A protein surface that mixes acidic side chains with hydrophobic ones poses an awkward problem: a binder has to cover the greasy parts without leaving the polar groups beside them short of partners. The site here, on a GIY-YIG nuclease family protein from Eubacteriales, sets glutamates and threonines among valines and a phenylalanine.

The target sequence: MTIDKERKKEIINEYKQRKTTGGVYKITNTVNGKYILKAEVDLQSFQNRFNFSMRMNSCLHPKMQKDFNEFGAEAFVLEFLEEVEKKENESMMGFRDRLKKLEEAWMEKYDREKAY

The starting design, a 63-residue minibinder: SDADLDRAIRETRRKVARYKRRIEEGKPPPRSAAGKRLFRALVRLLRRLYLLEQERERRAARQ

A model of the two together, with the target as the first chain:
Amino acid sequence: MTIDKERKKEIINEYKQRKTTGGVYKITNTVNGKYILKAEVDLQSFQNRFNFSMRMNSCLHPKMQKDFNEFGAEAFVLEFLEEVEKKENESMMGFRDRLKKLEEAWMEKYDREKAY
Amino acid sequence: SDADLDRAIRETRRKVARYKRRIEEGKPPPRSAAGKRLFRALVRLLRRLYLLEQERERRAARQ
């Protein structure tokens, strides 16, 4: 199958972007309402690490460790509050800056006293 | 359905209240195997309740 120049450029661009969905996640301790809220450049990678951490009964975040020991992994729920894709012409630094602003905006919706 | 979701939330809240009362009463003893199982069951109910309430909030936000 022969692919013309314009279609080849489109395929390459789609490939470069297909793995870069970032966003803001929240992990909540459902027993006491405490949470961690952070931006992440690759939500799929983070989901995989969270799932592995839960299967191995291993805590991802040191700030949660005491509660993780007391209540177990099953107390904690991961949510993706917002998903955003990196733009084709956006640097990684620019993407991280957008994500930081999103993190700050989402953080305003939650009680800071409950933050880990 | 939204009615099914509301019913699930109410039923889960009732179970949470029952398990909390048993733990407060110390039956079974909290350090026993049965007491530890009861505590873990309560944790699972609290997680379920959280997920159900978040789903209700998501549905309300779409209205």

All structures and binding effects here are computational predictions, with no experimental measurements behind them.

The binder docks through its second helix. Its F39 meets target F71, V43 and L46 lie against target V31, R44 and R47 engage target E74, and Y50 and L51 cover target V77. Each mutant is made from, and compared with, the best binder so far, called the parent.

R37A is expected to leave binding about as it is. Although it sits on the docking helix, neither arginine nor alanine makes a steady contact with the target. The parent stays.

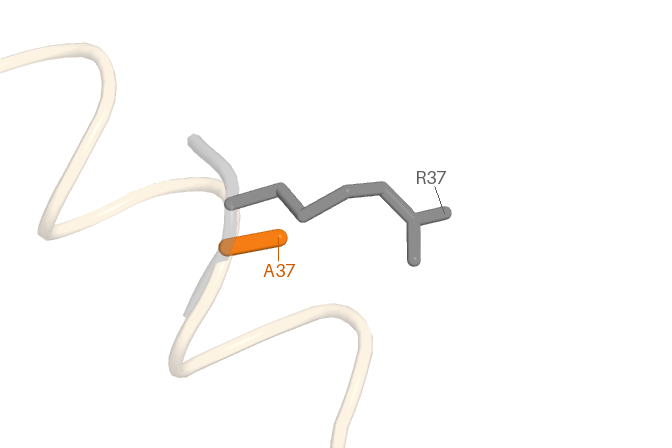
R37A, with the old side chain gray and the new one orange; target residues, blue in close-ups, are too distant to appear here. Dashes in these pictures mark polar contacts in a single prediction; only those that persist from model to model count as bonds in the text.

If R47K is introduced, binding is predicted to weaken. Lysine still rests on target V77 but loses arginine's hydrogen bond to the backbone of target E74, and binder Y50 slips off V77. Positive charge alone seems insufficient, which points to arginine's reach and bonding geometry.

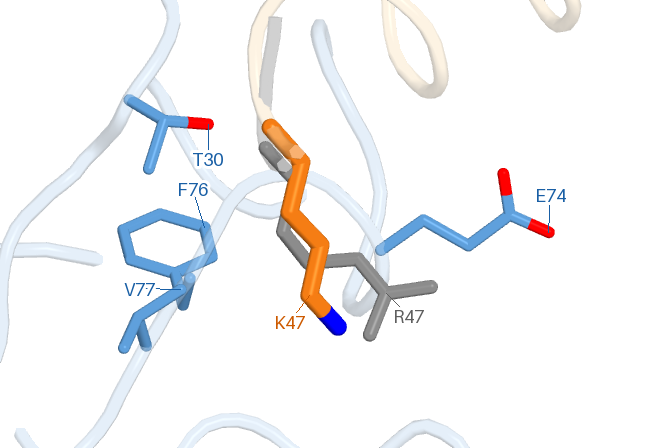
R47K beside target T30, E74, F76 and V77.

Once R44D and L46Q are in the sequence, predicted affinity is far lower, and the binder has no reliable docked position. Aspartate puts a negative charge where arginine formed a salt bridge with target E74, while glutamine brings a polar group to target V31. Either could be responsible.

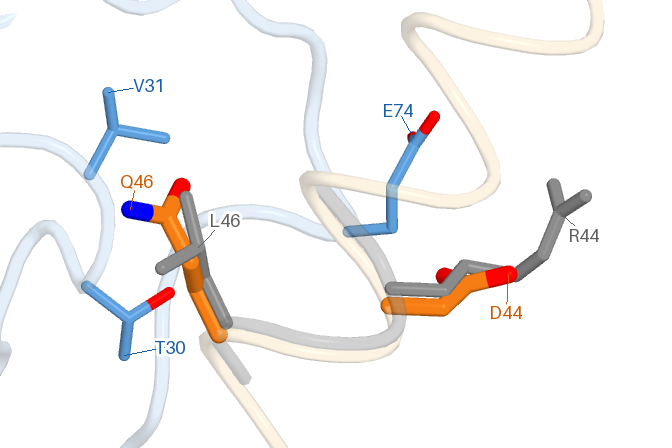
L46Q and R44D with target T30, V31 and E74.

If we introduce E11V, E24K, L52M and E57R, we should see roughly steady binding in the model. These positions, two on each helix, have no lasting target contact before or after, and the mutations are not kept.

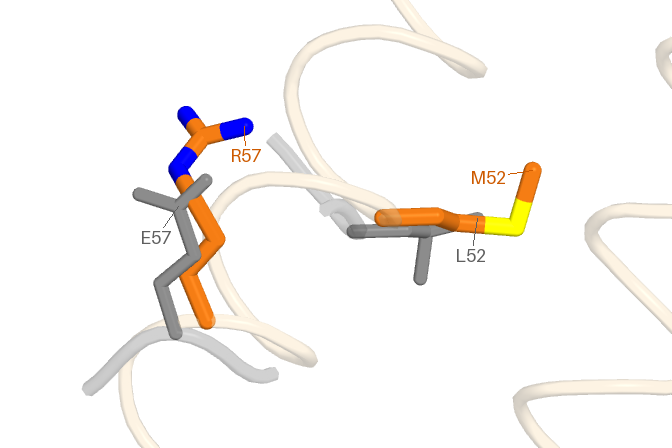
E57R and L52M, with no target residue near enough to draw.

Together, K20R, F39Y, L51R and Q54R are expected to weaken binding. Y39 and R51 keep their predecessors' contacts with target F71 and V77, R20 makes no steady contact, and R54 gains a salt bridge to target E79. But binder R47 loses its bond to the target E74 backbone, which may outweigh the new charge pair.

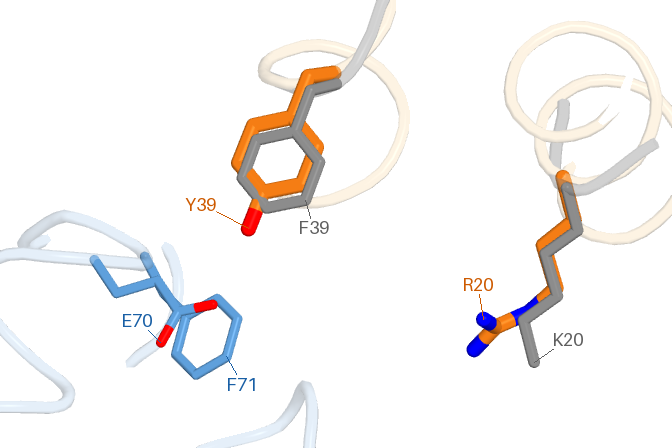
F39Y and K20R with target E70 and F71.

If E11A, A17E, Y50L and E57R go in, modelled binding weakens sharply, and no convincing complex forms. Y50L is the likeliest cause, as the other three positions had no steady contact, but it is not tested alone. The tyrosine lay against target T28, T30 and V77 and hydrogen-bonded to target T28 and E79, bonds that a leucine side chain cannot make.

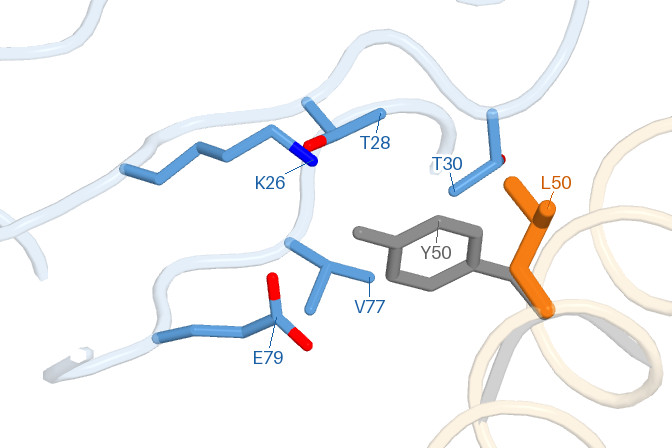
Y50L, laid onto the parent's pose, with target K26, T28, T30, V77 and E79.

With V43I, R44Q, L46F and R47M in place, computed affinity is far lower and the docking is uncertain. Two side chains facing target V31 grow, and both arginines that bonded to target E74 disappear. Crowding and lost polar contacts are both plausible explanations.

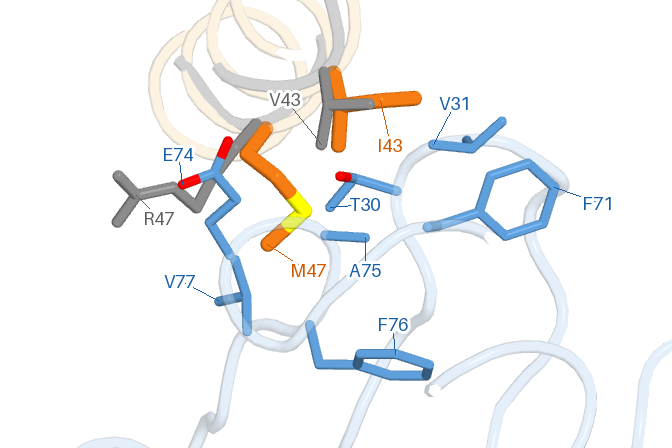
V43I and R47M, laid onto the parent's pose, with target T30, V31, F71, E74, A75, F76 and V77.

If we introduce L51Y and Q54V, the prediction is much looser binding. Locally little changes: position 51 still meets target V77, and 54 still only grazes target E79. Yet binder V43 leaves target V31, R47 loses its bond to the target E74 backbone, and Y50 loses its bond to target T28. Perhaps the bulkier tyrosine displaces the helix, though the two mutations are not separated.

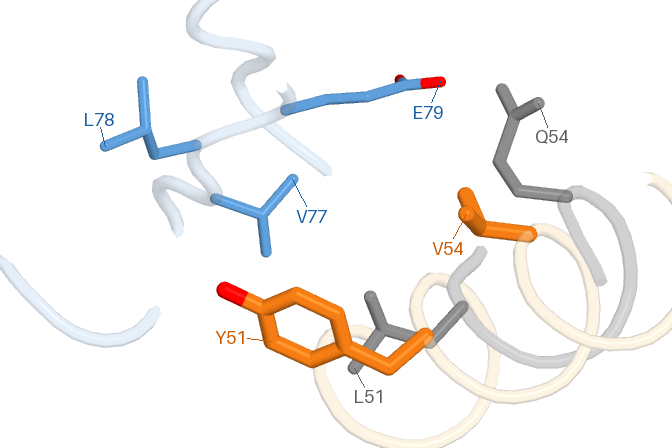
L51Y and Q54V with target V77, L78 and E79.

The pair R40E and R47K is expected to weaken binding greatly. Lysine again misses the backbone of target E74, and position 40 loses its light touch on that glutamate. The drop exceeds that of R47K alone, suggesting that an acid at 40 adds repulsion.

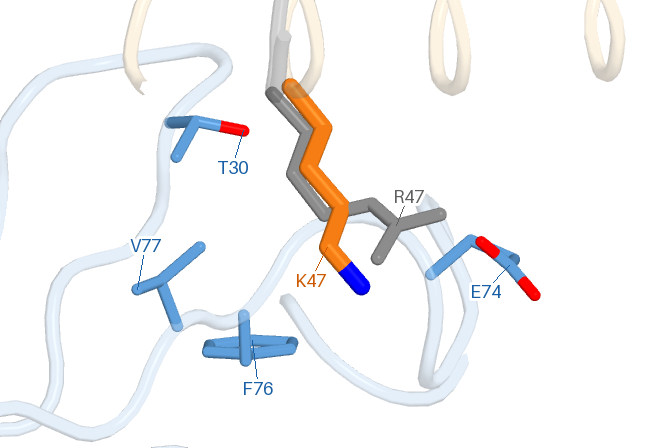
R47K in the double mutant, with target T30, E74, F76 and V77.

If R47F is introduced alone, binding is predicted to fall steeply, with no dependable binding mode. A phenyl ring cannot donate a hydrogen bond to the target E74 backbone, and it may fit poorly where the flexible arginine lay against target V77.

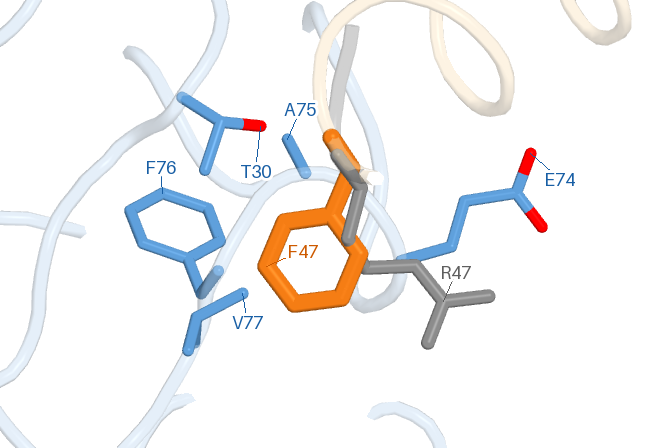
R47F, laid onto the parent's pose, with target T30, E74, A75, F76 and V77.

Once D4E and L46A are in the sequence, predicted affinity is higher, and this mutant becomes the parent. Leucine touched target V31, whereas the smaller alanine touches both T30 and V31 in that loop. Binder R47 gains a backbone hydrogen bond to target T30 and packing against target E74, although binder R44 loses its salt bridge. Position 4 makes no steady contact, so a plausible explanation is that alanine lets the helix settle closer, though neither mutation is tried alone.

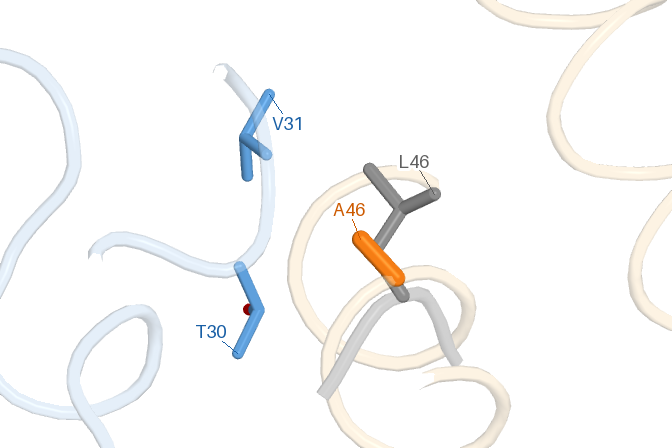
L46A with target T30 and V31.

If we add R40K and A46N, we can expect much looser binding, and the model finds no trustworthy complex. In the new parent, R40 hydrogen-bonds to the backbone of target F71 and forms a salt bridge with target E74. Lysine may not manage both, and asparagine may be too large or polar for alanine's place against the target loop.

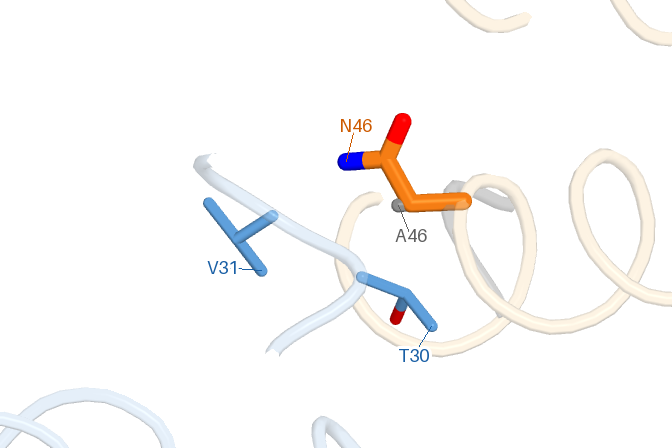
A46N with target T30 and V31.

V43K is expected to weaken binding severely. Valine nestles among target V31, E74 and A75. Lysine reaches target F71 and bonds to its backbone, but gives up A75. Binder R44 and R47 stop packing against target E74, and R47 loses its bond to target T30, as though the long side chain pries its neighbours away.

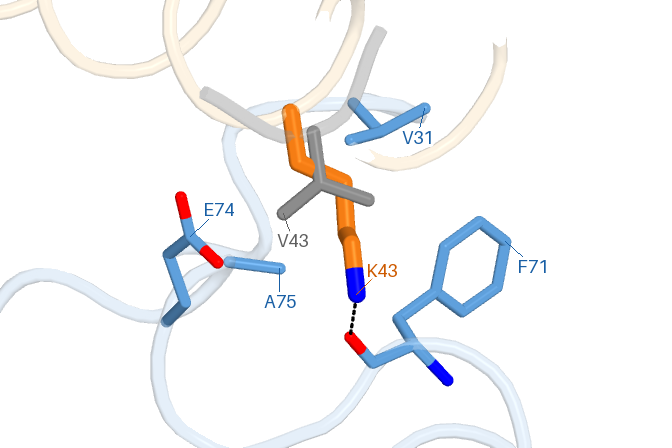
V43K with target V31, F71, E74 and A75.

If Q54L is introduced, modelled binding improves, and the mutation is carried forward. Glutamine's hydrogen bond to target E79 gives way to leucine packing, and binder Y50 now packs against E79 too. Glutamate has methylene groups as well as a charge, and covering them may be worth more than a hydrogen bond that water can also supply.

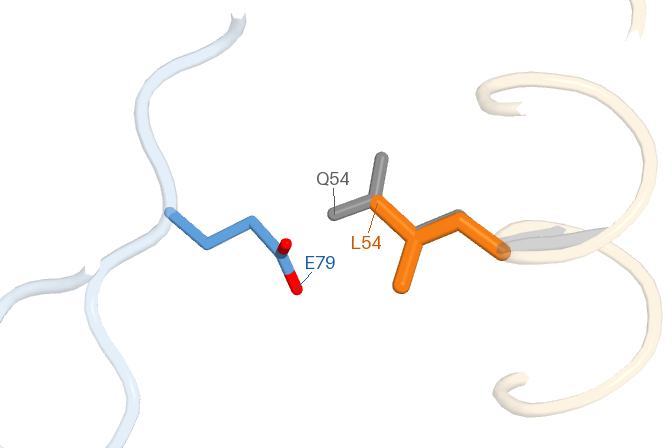
Q54L with target E79.

Once E24K and R37A are added, computed affinity is essentially unchanged. Neither position holds a target contact in either form, and the parent is retained.

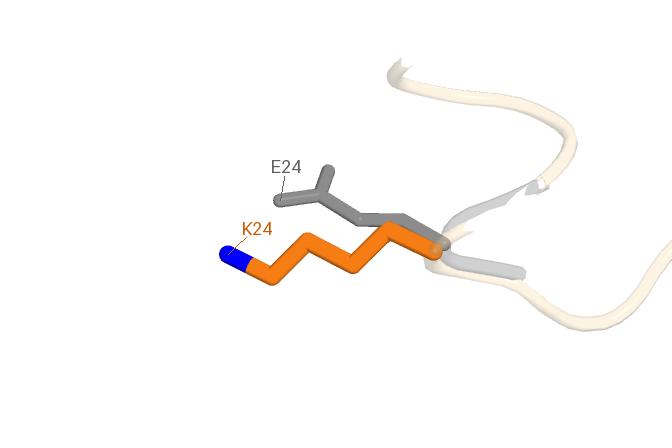
E24K, with no target residue near enough to draw.

If we introduce A46E and R47W, the prediction is much looser binding, with no well-defined docking. The parent's R47 bonds to the backbones of target E74 and F76, which a rigid indole is unlikely to reproduce. Glutamate also puts bulk and charge where alanine met target T30 and V31. Either mutation could explain the loss.

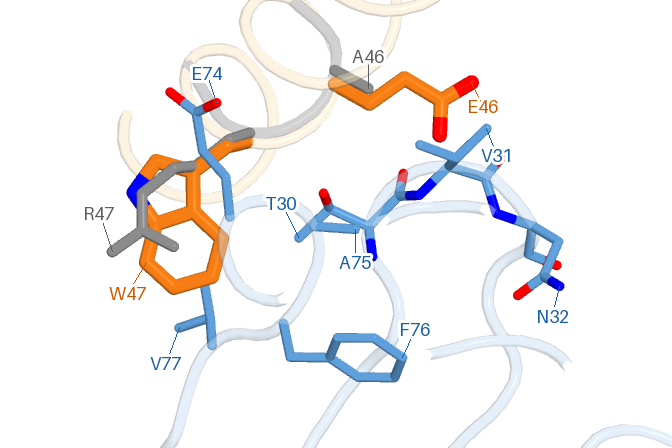
R47W and A46E, laid onto the parent's pose, with target T30, V31, N32, E74, A75, F76 and V77.

Together, E24K, R31K, F39L and L45A are expected to improve binding, and all four are kept. Only position 39 steadily touches the target, with leucine taking over the contact with target F71. Binder V43 also shifts from target V31 to F71. The smaller leucine may make room for this, but no mutant isolates it.

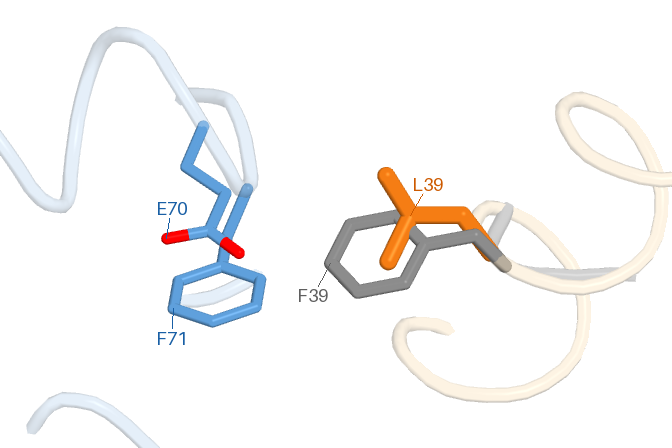
F39L with target E70 and F71.

That last mutant is the best design overall, predicted to bind far better than the start and with a confidently modelled interface. It carries D4E, E24K, R31K, F39L, L45A, L46A and Q54L.

The final sequence: SDAELDRAIRETRRKVARYKRRIKEGKPPPKSAAGKRLLRALVRAARRLYLLELERERRAARQ

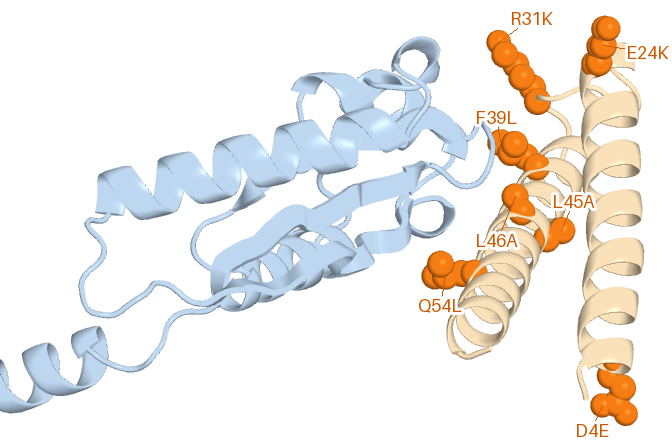
The final complex, with the target pale blue, the binder pale orange and the side chains that differ from the start as orange spheres.

For this target, the predictions favor a helix with two anchors that both pack and hydrogen-bond. Arginine at binder position 47 reaches the backbones of target E74 and F76 while lying against V77, and tyrosine at 50 bonds to target T28 and E79. Every mutant that replaces either is predicted to bind worse, even the conservative R47K.

Around these anchors, the predictions prefer aliphatic side chains of modest size: leucine at 39 against target F71, valine at 43 among target F71, E74 and A75, alanine at 46 against target T30 and V31, and leucines at 51 and 54 over target V77 and E79. From the first helix, binder K20 adds a hydrogen bond to the target V31 backbone.

The predictions argue against lysine at 43 and an aromatic ring at 47. Less certainly, since these come only in combinations, they disfavor polar or bulky residues at 46, tyrosine or arginine at 51, and acids at 40 or 44, near target E74. Mutants confined to positions away from the interface change little, and a new salt bridge or hydrogen bond does not appear to pay when R47 loses one of its own.